# Reading side-chain swaps in a minibinder against an rRNA methyltransferase

How should a binder meet a surface where acidic side chains, arginines, exposed backbone and small nonpolar patches lie side by side? That is the problem posed by this site on the 23S rRNA (uridine(2479)-2'-O)-methyltransferase of Streptomyces viridochromogenes. All structures and binding changes here come from a computational model's assessment of predicted interfaces, not from measurement.

Target sequence: MARSRGERTPAARRITSRNARFQQWQALLGNRNKRTRAGEFLVMGVRPISLAVEHGWPVRTLLYDGQRELSKWARELLRTVRTEQIAMAPDLLMELGEKNEAPPEVVAVVEMPADDLDRIPVREDFLGVLFDRPTSPGNIGSIIRSADALGAHGLIVAGHAADVYDPKSVRSSTGSLFSLPAVRVPSPGEVMDWVEARRAAGTPIVLVGTDEHGDCDVFDFDFTQPTLLLIGNETAGLSNAWRTLCDYTVSIPMAGSASSLNAANAATAILYEAVRQRISGRTATTP

Starting 63-residue minibinder: LDDPDVKWSESWQERLLNRLERVDARIAERRARGDTSGRAFRGFMERRQRALAYLAEYDRRNA

Backbone model:
């Protein structure tokens, strides 16, 4: 009988205590500065890990449950992904995972891409989203998910903000983080330099802000133009700088008692209108 | 005008001047067709005023 997979499970590739390496990964859960300095973050779940691998995100380490029989998915993952693989005690894996849930079967340590706006493709049908100073990682992940689903080309997280690579952001994106470029840019000036460069190169990007009292209702604005949609902070809305720099503002008509929508829901509603217009304005093709 | 997202540099002044030119063009278009009482015209006027306030603040900080 061949010992192909089981020939080698090196003892040096097992962690059963809170050693220095474990503590470094544990710190990534709550410390954005350590994530940024290390250039890595944690990914859990079958779909997010599978999408990270599918989209070619470098996996630095796979941490797996050393004490139970792994699922077919996990065995295939460990067989095909050539990276460091460490058997970890399930109570340590639980500390990396969600409180009050079973230990994750696998935790992936994934390399961050560069924070480079050129990761976002810009062409004549450009549709991008900028989220100004988000405070909620869940909202970041939700907007990534909606933007990916609705065919936007990228997300910019601007200013002093919650982190794209926060475990809550990663989880709420449901794997869309790995297909939709999401770029962290602290400086509004850097975003504008990039926009102006694209305008000079022939793509007349229109900056469209959101406002309860906008220039027009969302369904009256022409979203067939190359567009960067600016979504405001959850509590304060768009900064005065962004309100000054945007070309137009739009509002979502409201009929009920609520005066505003959650930021992710507002983004989704506006993106859907943009997609509706672009489908209506395109040459008919088969589905 | 103490917006922490604003860097008071020559490149920010240039962005504000470019923005002012764009909004003034939109205001001129609206005036040419007599469309000066709607939400869009008021919005353009407000953005123009904010750009001018930022330019004045830039001048004050770099005097």
């Amino acid at each position: 009988m061949a010992r192909s997979r089981g020939e080698r499970t090196p003892a040096a590739r097992r962690i059963t205590s809170r050693n220095a390496r474990f503590q470094q990964w544990q710190a990534l859960l709550g410390n954005r500065n350590k994530r940024t300095r290390a250039g890595e973050f944690l990914v859990m779940g079958v779909r997010p890990i599978s999408l990270a691998v599918e989209h070619g995100w470098p996996v630095r380490t796979l941490l797996y449950d050393g004490q139970r029989e792994l699922s077919k998915w996990a065995r295939e993952l460990l067989r095909t992904v050539r990276t460091e693989q460490i058997a970890m005690a399930p109570d340590l894996l639980m500390e990396l995972g969600e409180k009050n849930e079973a230990p994750p079967e696998v935790v992936a340590v994934v390399e961050m891409p560069a924070d480079d706006l050129d990761r976002i493709p810009v062409r004549e049908d450009f549709l991008g989203v900028l989220f100004d100073r988000p405070t909620s990682p869940g909202n970041i992940g939700s907007i990534i998910r909606s933007a990916d689903a609705l065919g936007a080309h990228g997300l910019i997280v601007a200013g002093h903000a919650a982190d794209v690579y926060d475990p809550k952001s990663v989880r709420s994106s449901t794997g869309s983080l790995f297909s939709l470029p999401a770029v962290r840019v602290p400086s509004p000036g850097e975003v504008m330099d990039w926009v102006e460069a694209r305008r000079a190169a022939g793509t007349p990007i229109v900056l469209v802000g959101t406002d309860e009292h906008g220039d027009c209702d969302v369904f009256d604005f022409d979203f067939t133009q190359p567009t960067l949609l600016l979504i405001g902070n959850e509590t304060a809305g768009l900064s005065n700088a962004w309100r000054t720099l945007c070309d137009y503002t739009v509002s979502i008509p409201m009929a009920g008692s609520a005066s505003s929508l959650n930021a992710a829901n507002a983004a989704t509603a506006i993106l859907y209108e943009a997609v509706r217009q672009r489908i209506s304005g395109r040459t008919a093709t088969t589905p | 005008l103490d917006d922490p997202d604003v860097k008071w540099s020559e490149s920010w002044q240039e962005r504000l001047l470019n923005r002012l030119e764009r909004v003034d063009a939109r205001i001129a278009e609206r005036r040419a067709r007599g469309d000066t009482s709607g939400r869009a015209f008021r919005g353009f006027m407000e953005r123009r005023q904010r750009a001018l306030a930022y330019l004045a603040e830039y001048d004050r900080r770099n005097a």

Each variant is made from, and compared with, the best design so far, called the parent sequence. Swaps are always in the binder.

## R19Y and R39M

Q: In binder helix 1, R19 forms a salt bridge with target D247, lies against T244 and L245, and hydrogen-bonds to the backbone of T244 and C246. In helix 2, R39 pairs with target D217, touches C216, and hydrogen-bonds to S251 and the G214 backbone. What happens when they become tyrosine and methionine, respectively?

A: The variant underperforms in silico. It cannot be placed reliably on the target. Losing both charges may matter, but this pair does not show which swap is responsible.

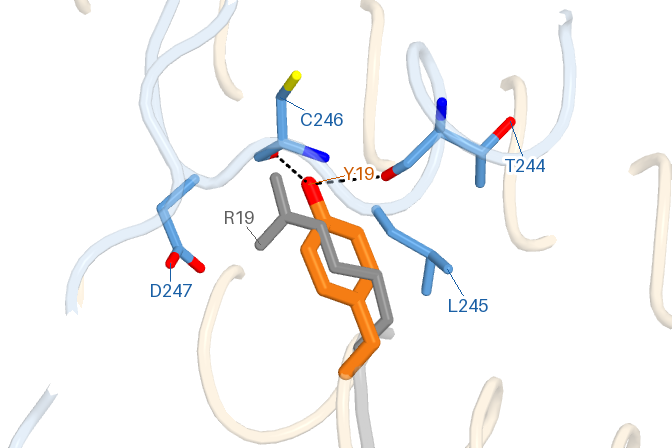
R19Y beside target T244, L245, C246 and D247, with the old side chain gray, the new one orange and target residues blue. These views use one predicted model apiece and draw its polar contacts as dashes; the discussion ignores those that don't recur across predictions.

## R39H

Q: Can histidine stand in for binder R39, which engages target G214, C216, D217 and S251?

A: The swap is disfavored by the calculation, and no dependable binding mode emerges. Shorter and mostly neutral, histidine probably cannot reproduce arginine's salt bridge and hydrogen bonds.

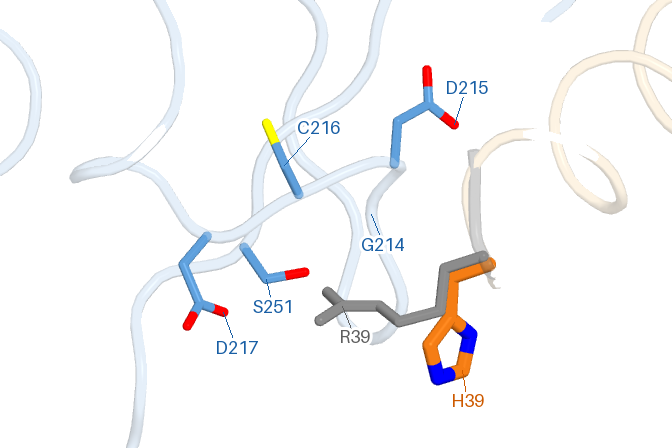
R39H with target G214, D215, C216, D217 and S251.

## L16H

Q: Binder L16, in helix 1, only grazes target T244. How does histidine fare there?

A: This variant is predicted to bind more weakly. Its placement is uncertain, and so slight an original contact explains little. Leucine may instead support the binder's own helical packing.

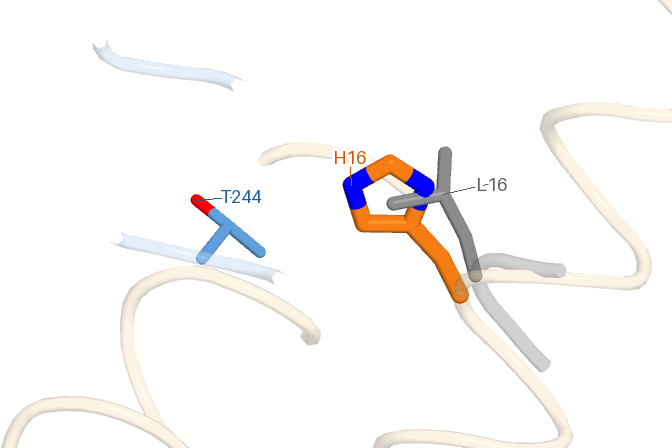
L16H near target T244.

## L16P and A51T

Q: Binder L16 and A51, the latter in helix 2, both brush target T244. What follows from proline at 16 and threonine at 51?

A: The pair is computed to be strongly unfavorable, with no trustworthy arrangement of the complex. Proline lacks the backbone NH that a helix uses and may distort helix 1, although threonine could also contribute.

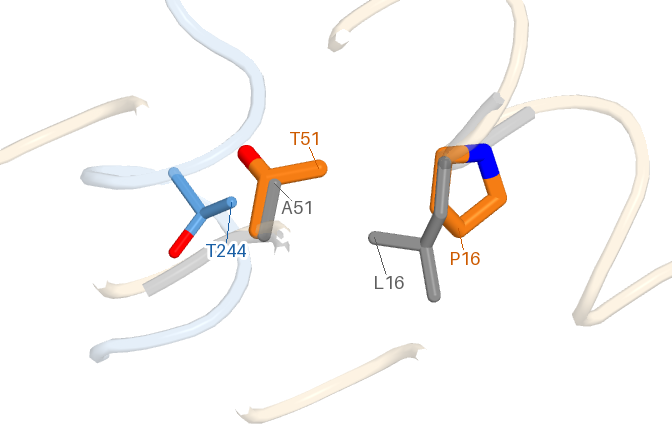
L16P and A51T near target T244, laid onto the parent's pose.

## R19F

Q: Binder R19 pairs with target D247, bonds to nearby backbone and rests on T244 and L245. What does phenylalanine do in its place?

A: It is predicted to bind far more tightly, and the variant becomes the parent sequence. F19 gives up the polar contacts but still covers target T244 and L245. Elsewhere, binder V6 meets target A241, binder R47 reaches target T244, and binder A40 makes a backbone hydrogen bond with target D215. A rigid, nonpolar ring probably suits the threonine methyl and leucine side chain better than a charge that is costly to take out of water.

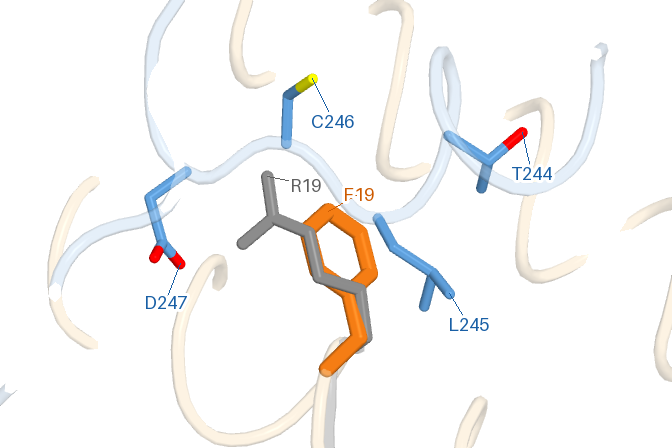
R19F with target T244, L245, C246 and D247.

## S9D and R50M

Q: Binder loop residue S9 has no lasting target contact, while R50, in helix 2, touches target T244 and sits close to the positive R243. How do aspartate at 9 and methionine at 50 compare?

A: Together they outperform the parent sequence in silico, and both are carried forward. D9 stays off the target, and M50 keeps the T244 contact. Binder W12 gains contact with target A241, V6 loses it, and D3 loses a bond to the target N240 backbone. Binder D5 no longer sits near the like-charged target D132. Relief of repulsion from R243 is a plausible reason, but neither swap is tested alone.

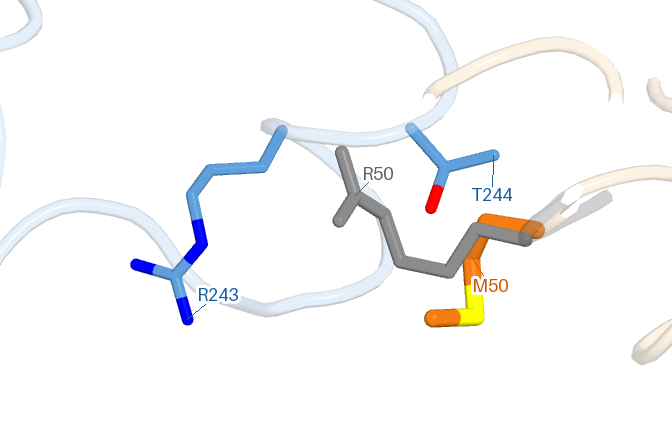
R50M beside target R243 and T244.

## R22Y

Q: In helix 1, binder R22 lies against the like-charged target R199 while forming a salt bridge with D247. What is the effect of tyrosine?

A: The calculation strongly disfavors it. Y22 touches target D247 and bonds to its backbone, but the salt bridge is gone. Binder R26 loses packing and a backbone bond at D247, and binder D3 loses its bond to target A241, though binder R15 gains a salt bridge with target E196. Pairing with D247 seems to outweigh any repulsion from R199.

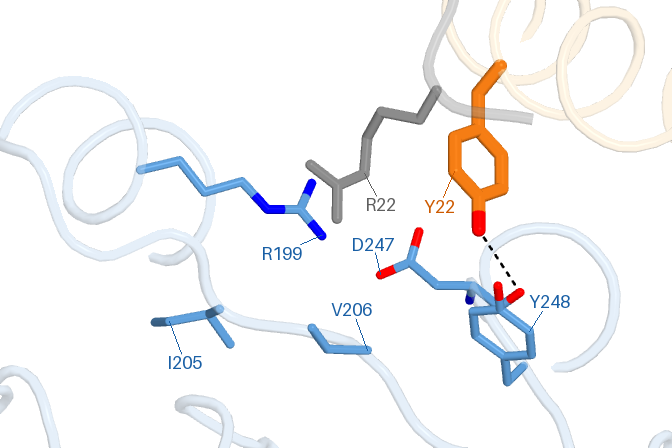
R22Y among target R199, I205, V206, D247 and Y248.

## E14R

Q: Binder E14, in helix 1, makes no consistent contact with the target. What does reversing its charge do?

A: Predicted binding is essentially unchanged, so the parent sequence stays. R14 forms salt bridges with target D193 and E196, and binder D5 pairs with target R133 while nearing D132. Exposed salt bridges may only just repay the cost of displacing water and ordering a long side chain.

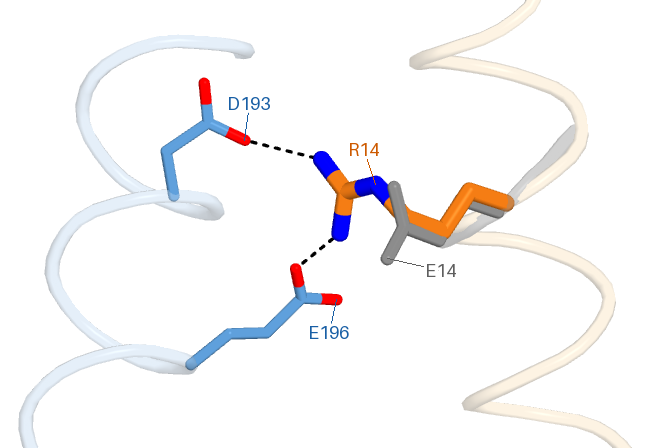
E14R with target D193 and E196.

## R22H and M50H

Q: Binder R22 contacts target R199 and D247, and binder M50 leans on target T244. What if both become histidine?

A: Much weaker binding is predicted. H22 makes no persistent contact, H50 still meets T244, and binder R47 loses its packing against target C246. As with tyrosine, the missing salt bridge at 22 is a likely cause, though a cost from H50 cannot be excluded.

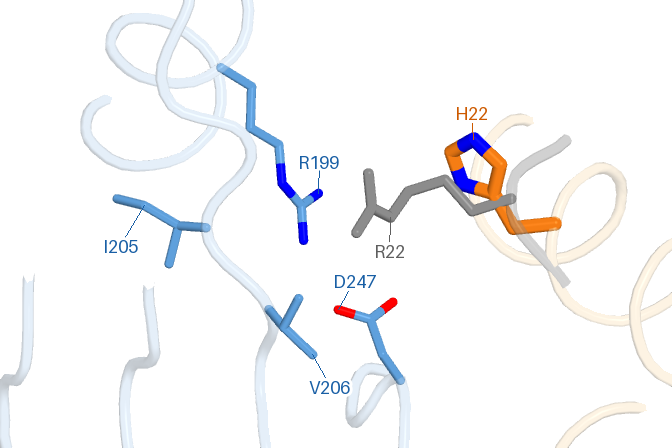
R22H with target R199, I205, V206 and D247.

## F44E

Q: The ring of binder F44, in helix 2, sits against target Y248. How does glutamate compare?

A: It underperforms by a wide margin in silico. E44 only skims target D247 and Y248. The swap probably costs aromatic packing while bringing a negative charge toward an acidic patch.

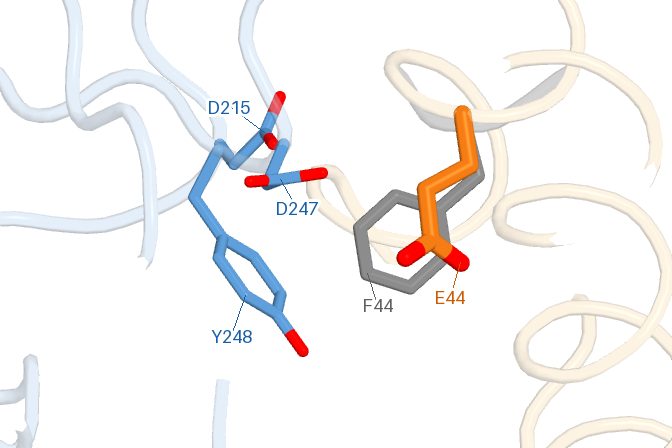
F44E near target D215, D247 and Y248.

## N62H

Q: Binder N62, at the end of helix 2, has no regular partner on the target. Does histidine alter the picture?

A: The swap is computed to be neutral and is not kept. H62 also stays clear of the target, which probably explains the result. Elsewhere, binder D5 gains a salt bridge with target R133, and binder R26 loses a bond to the target D247 backbone.

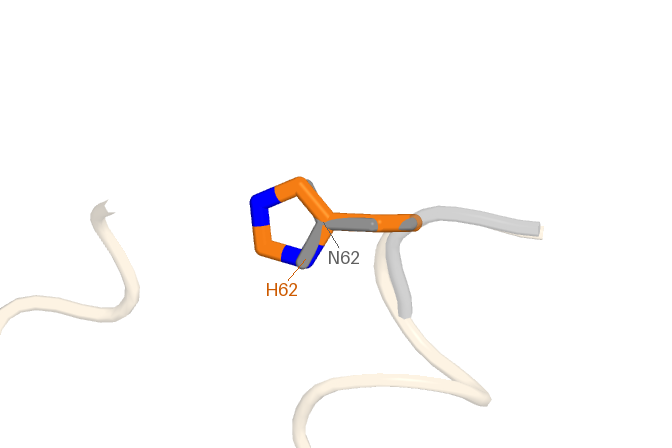
N62H, with no target residue close enough to draw.

## R26L

Q: Binder R26, in helix 1, lies along target D247 and Y248, making a salt bridge and a backbone hydrogen bond with D247. What happens with leucine?

A: The variant performs about as well in silico, and the parent sequence is retained. L26 keeps only the Y248 contact. The polar contacts appear dispensable, perhaps because binder R22 already pairs with D247.

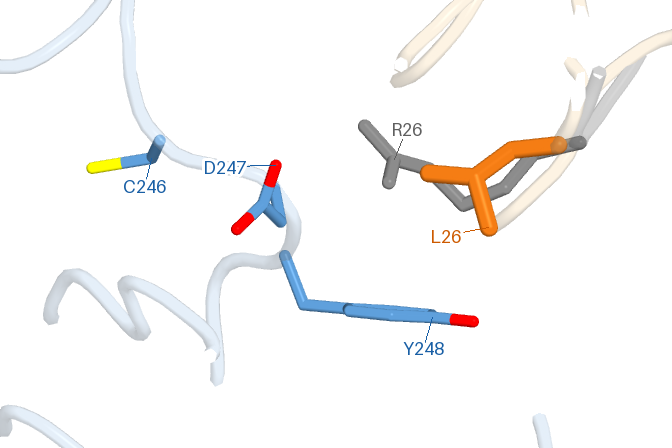
R26L beside target C246, D247 and Y248.

## R15T

Q: In helix 1, binder R15 stretches over target G189 and M192 and forms a salt bridge with D193. How does the smaller threonine fare?

A: It is favored by the calculation and joins the parent sequence. T15 nestles against target M192 and L245. Binder S11 now hydrogen-bonds to target D193, and binder D5 touches target G159. A compact side chain plausibly fits this nonpolar patch better, while D193 still has a polar partner.

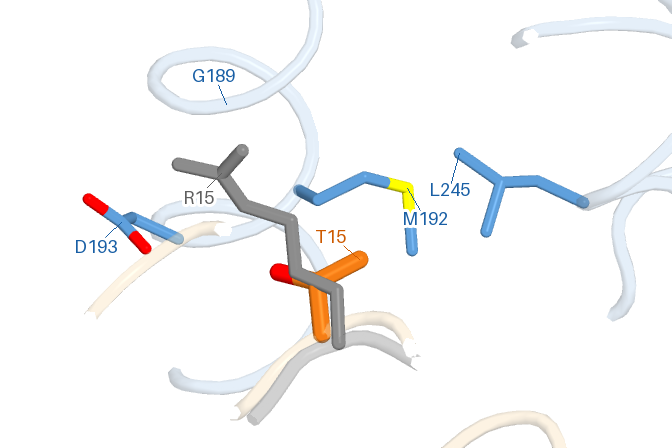
R15T with target G189, M192, D193 and L245.

## R47E

Q: Binder R47, in helix 2, pairs with target D215, contacts T244 and C246, and bonds to the C246 backbone. What does glutamate do here?

A: The reversal is computed to be highly unfavorable, leaving the binder without a credible docked position. Glutamate would likely repel D215, and it cannot donate a hydrogen bond to a backbone carbonyl.

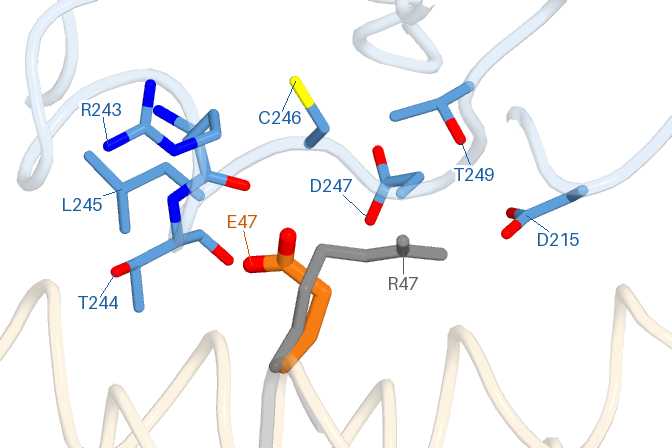
R47E laid onto the parent's pose, with target D215, R243, T244, C246 and D247 among the residues drawn.

## W12E and R26W

Q: Binder W12, in helix 1, covers target A241 and L245, while binder R26 pairs with target D247 and touches Y248. What comes of glutamate at 12 and tryptophan at 26?

A: The variant is predicted to bind far more weakly, and its orientation is unresolved. Putting a charge on a nonpolar patch is the likelier cause, since position 26 tolerates leucine. Bulky tryptophan could still carry its own penalty.

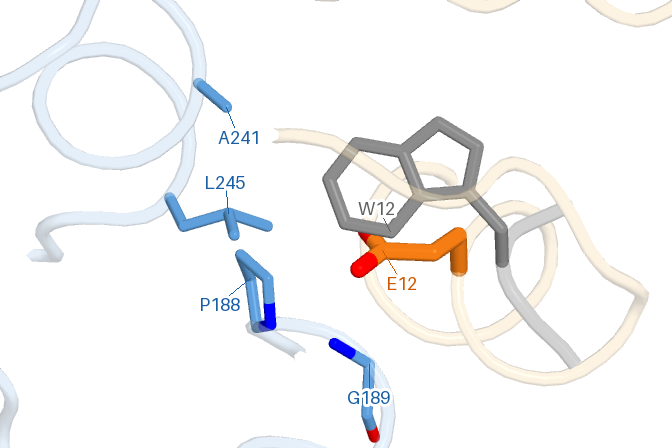
W12E near target P188, G189, A241 and L245.

## R26N

Q: What if binder R26, with its contacts to target D247 and Y248, becomes asparagine?

A: The calculation shows no clear preference, so R26 remains. N26 hardly reaches either residue, while binder R22 gains a hydrogen bond to the target I205 backbone. Together with leucine, this suggests that position 26 needs neither charge nor close packing.

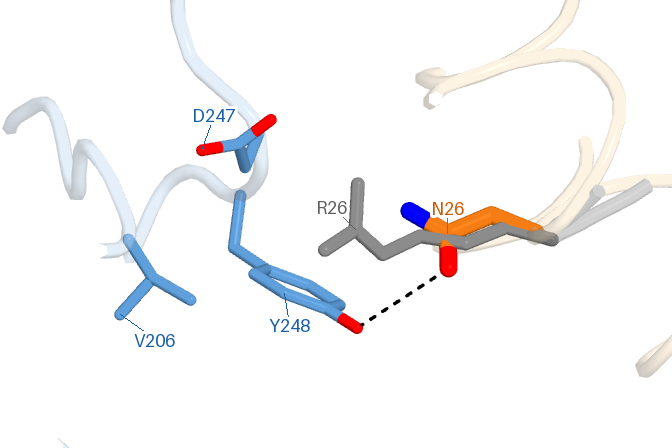
R26N with target V206, D247 and Y248.

## The resulting design

The best design is the R15T variant, which also carries S9D, R19F and R50M. It is predicted to bind far more tightly than the start, with a confidently modelled interface.

Final sequence: LDDPDVKWDESWQETLLNFLERVDARIAERRARGDTSGRAFRGFMERRQMALAYLAEYDRRNA

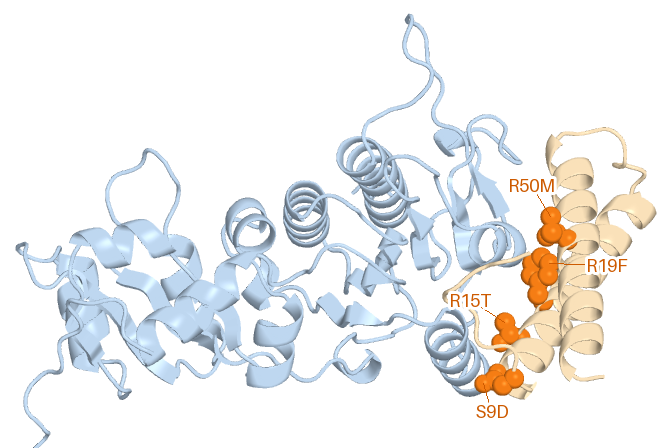
The whole final complex, with the target pale blue, the binder pale orange and the S9D, R15T, R19F and R50M side chains as orange spheres.

## What this target wants from a binder

The predictions favor uncharged side chains over target M192, A241, T244 and L245: phenylalanine at binder position 19, compact threonine at 15 and, on evidence from paired swaps only, tryptophan at 12 and methionine at 50. They also favor an aromatic ring at binder 44 against target Y248.

Around that packing, they favor arginine at binder 22, 39 and 47, facing target D247, D217 and D215, respectively. Not every salt bridge counts, since adding them at binder 14 or removing one at 26 leaves computed binding about the same.

The calculations argue against acids at binder 44 and 47, and probably at 12, and against histidine or probably proline in place of L16. A positive charge beside target R243 may also be best avoided.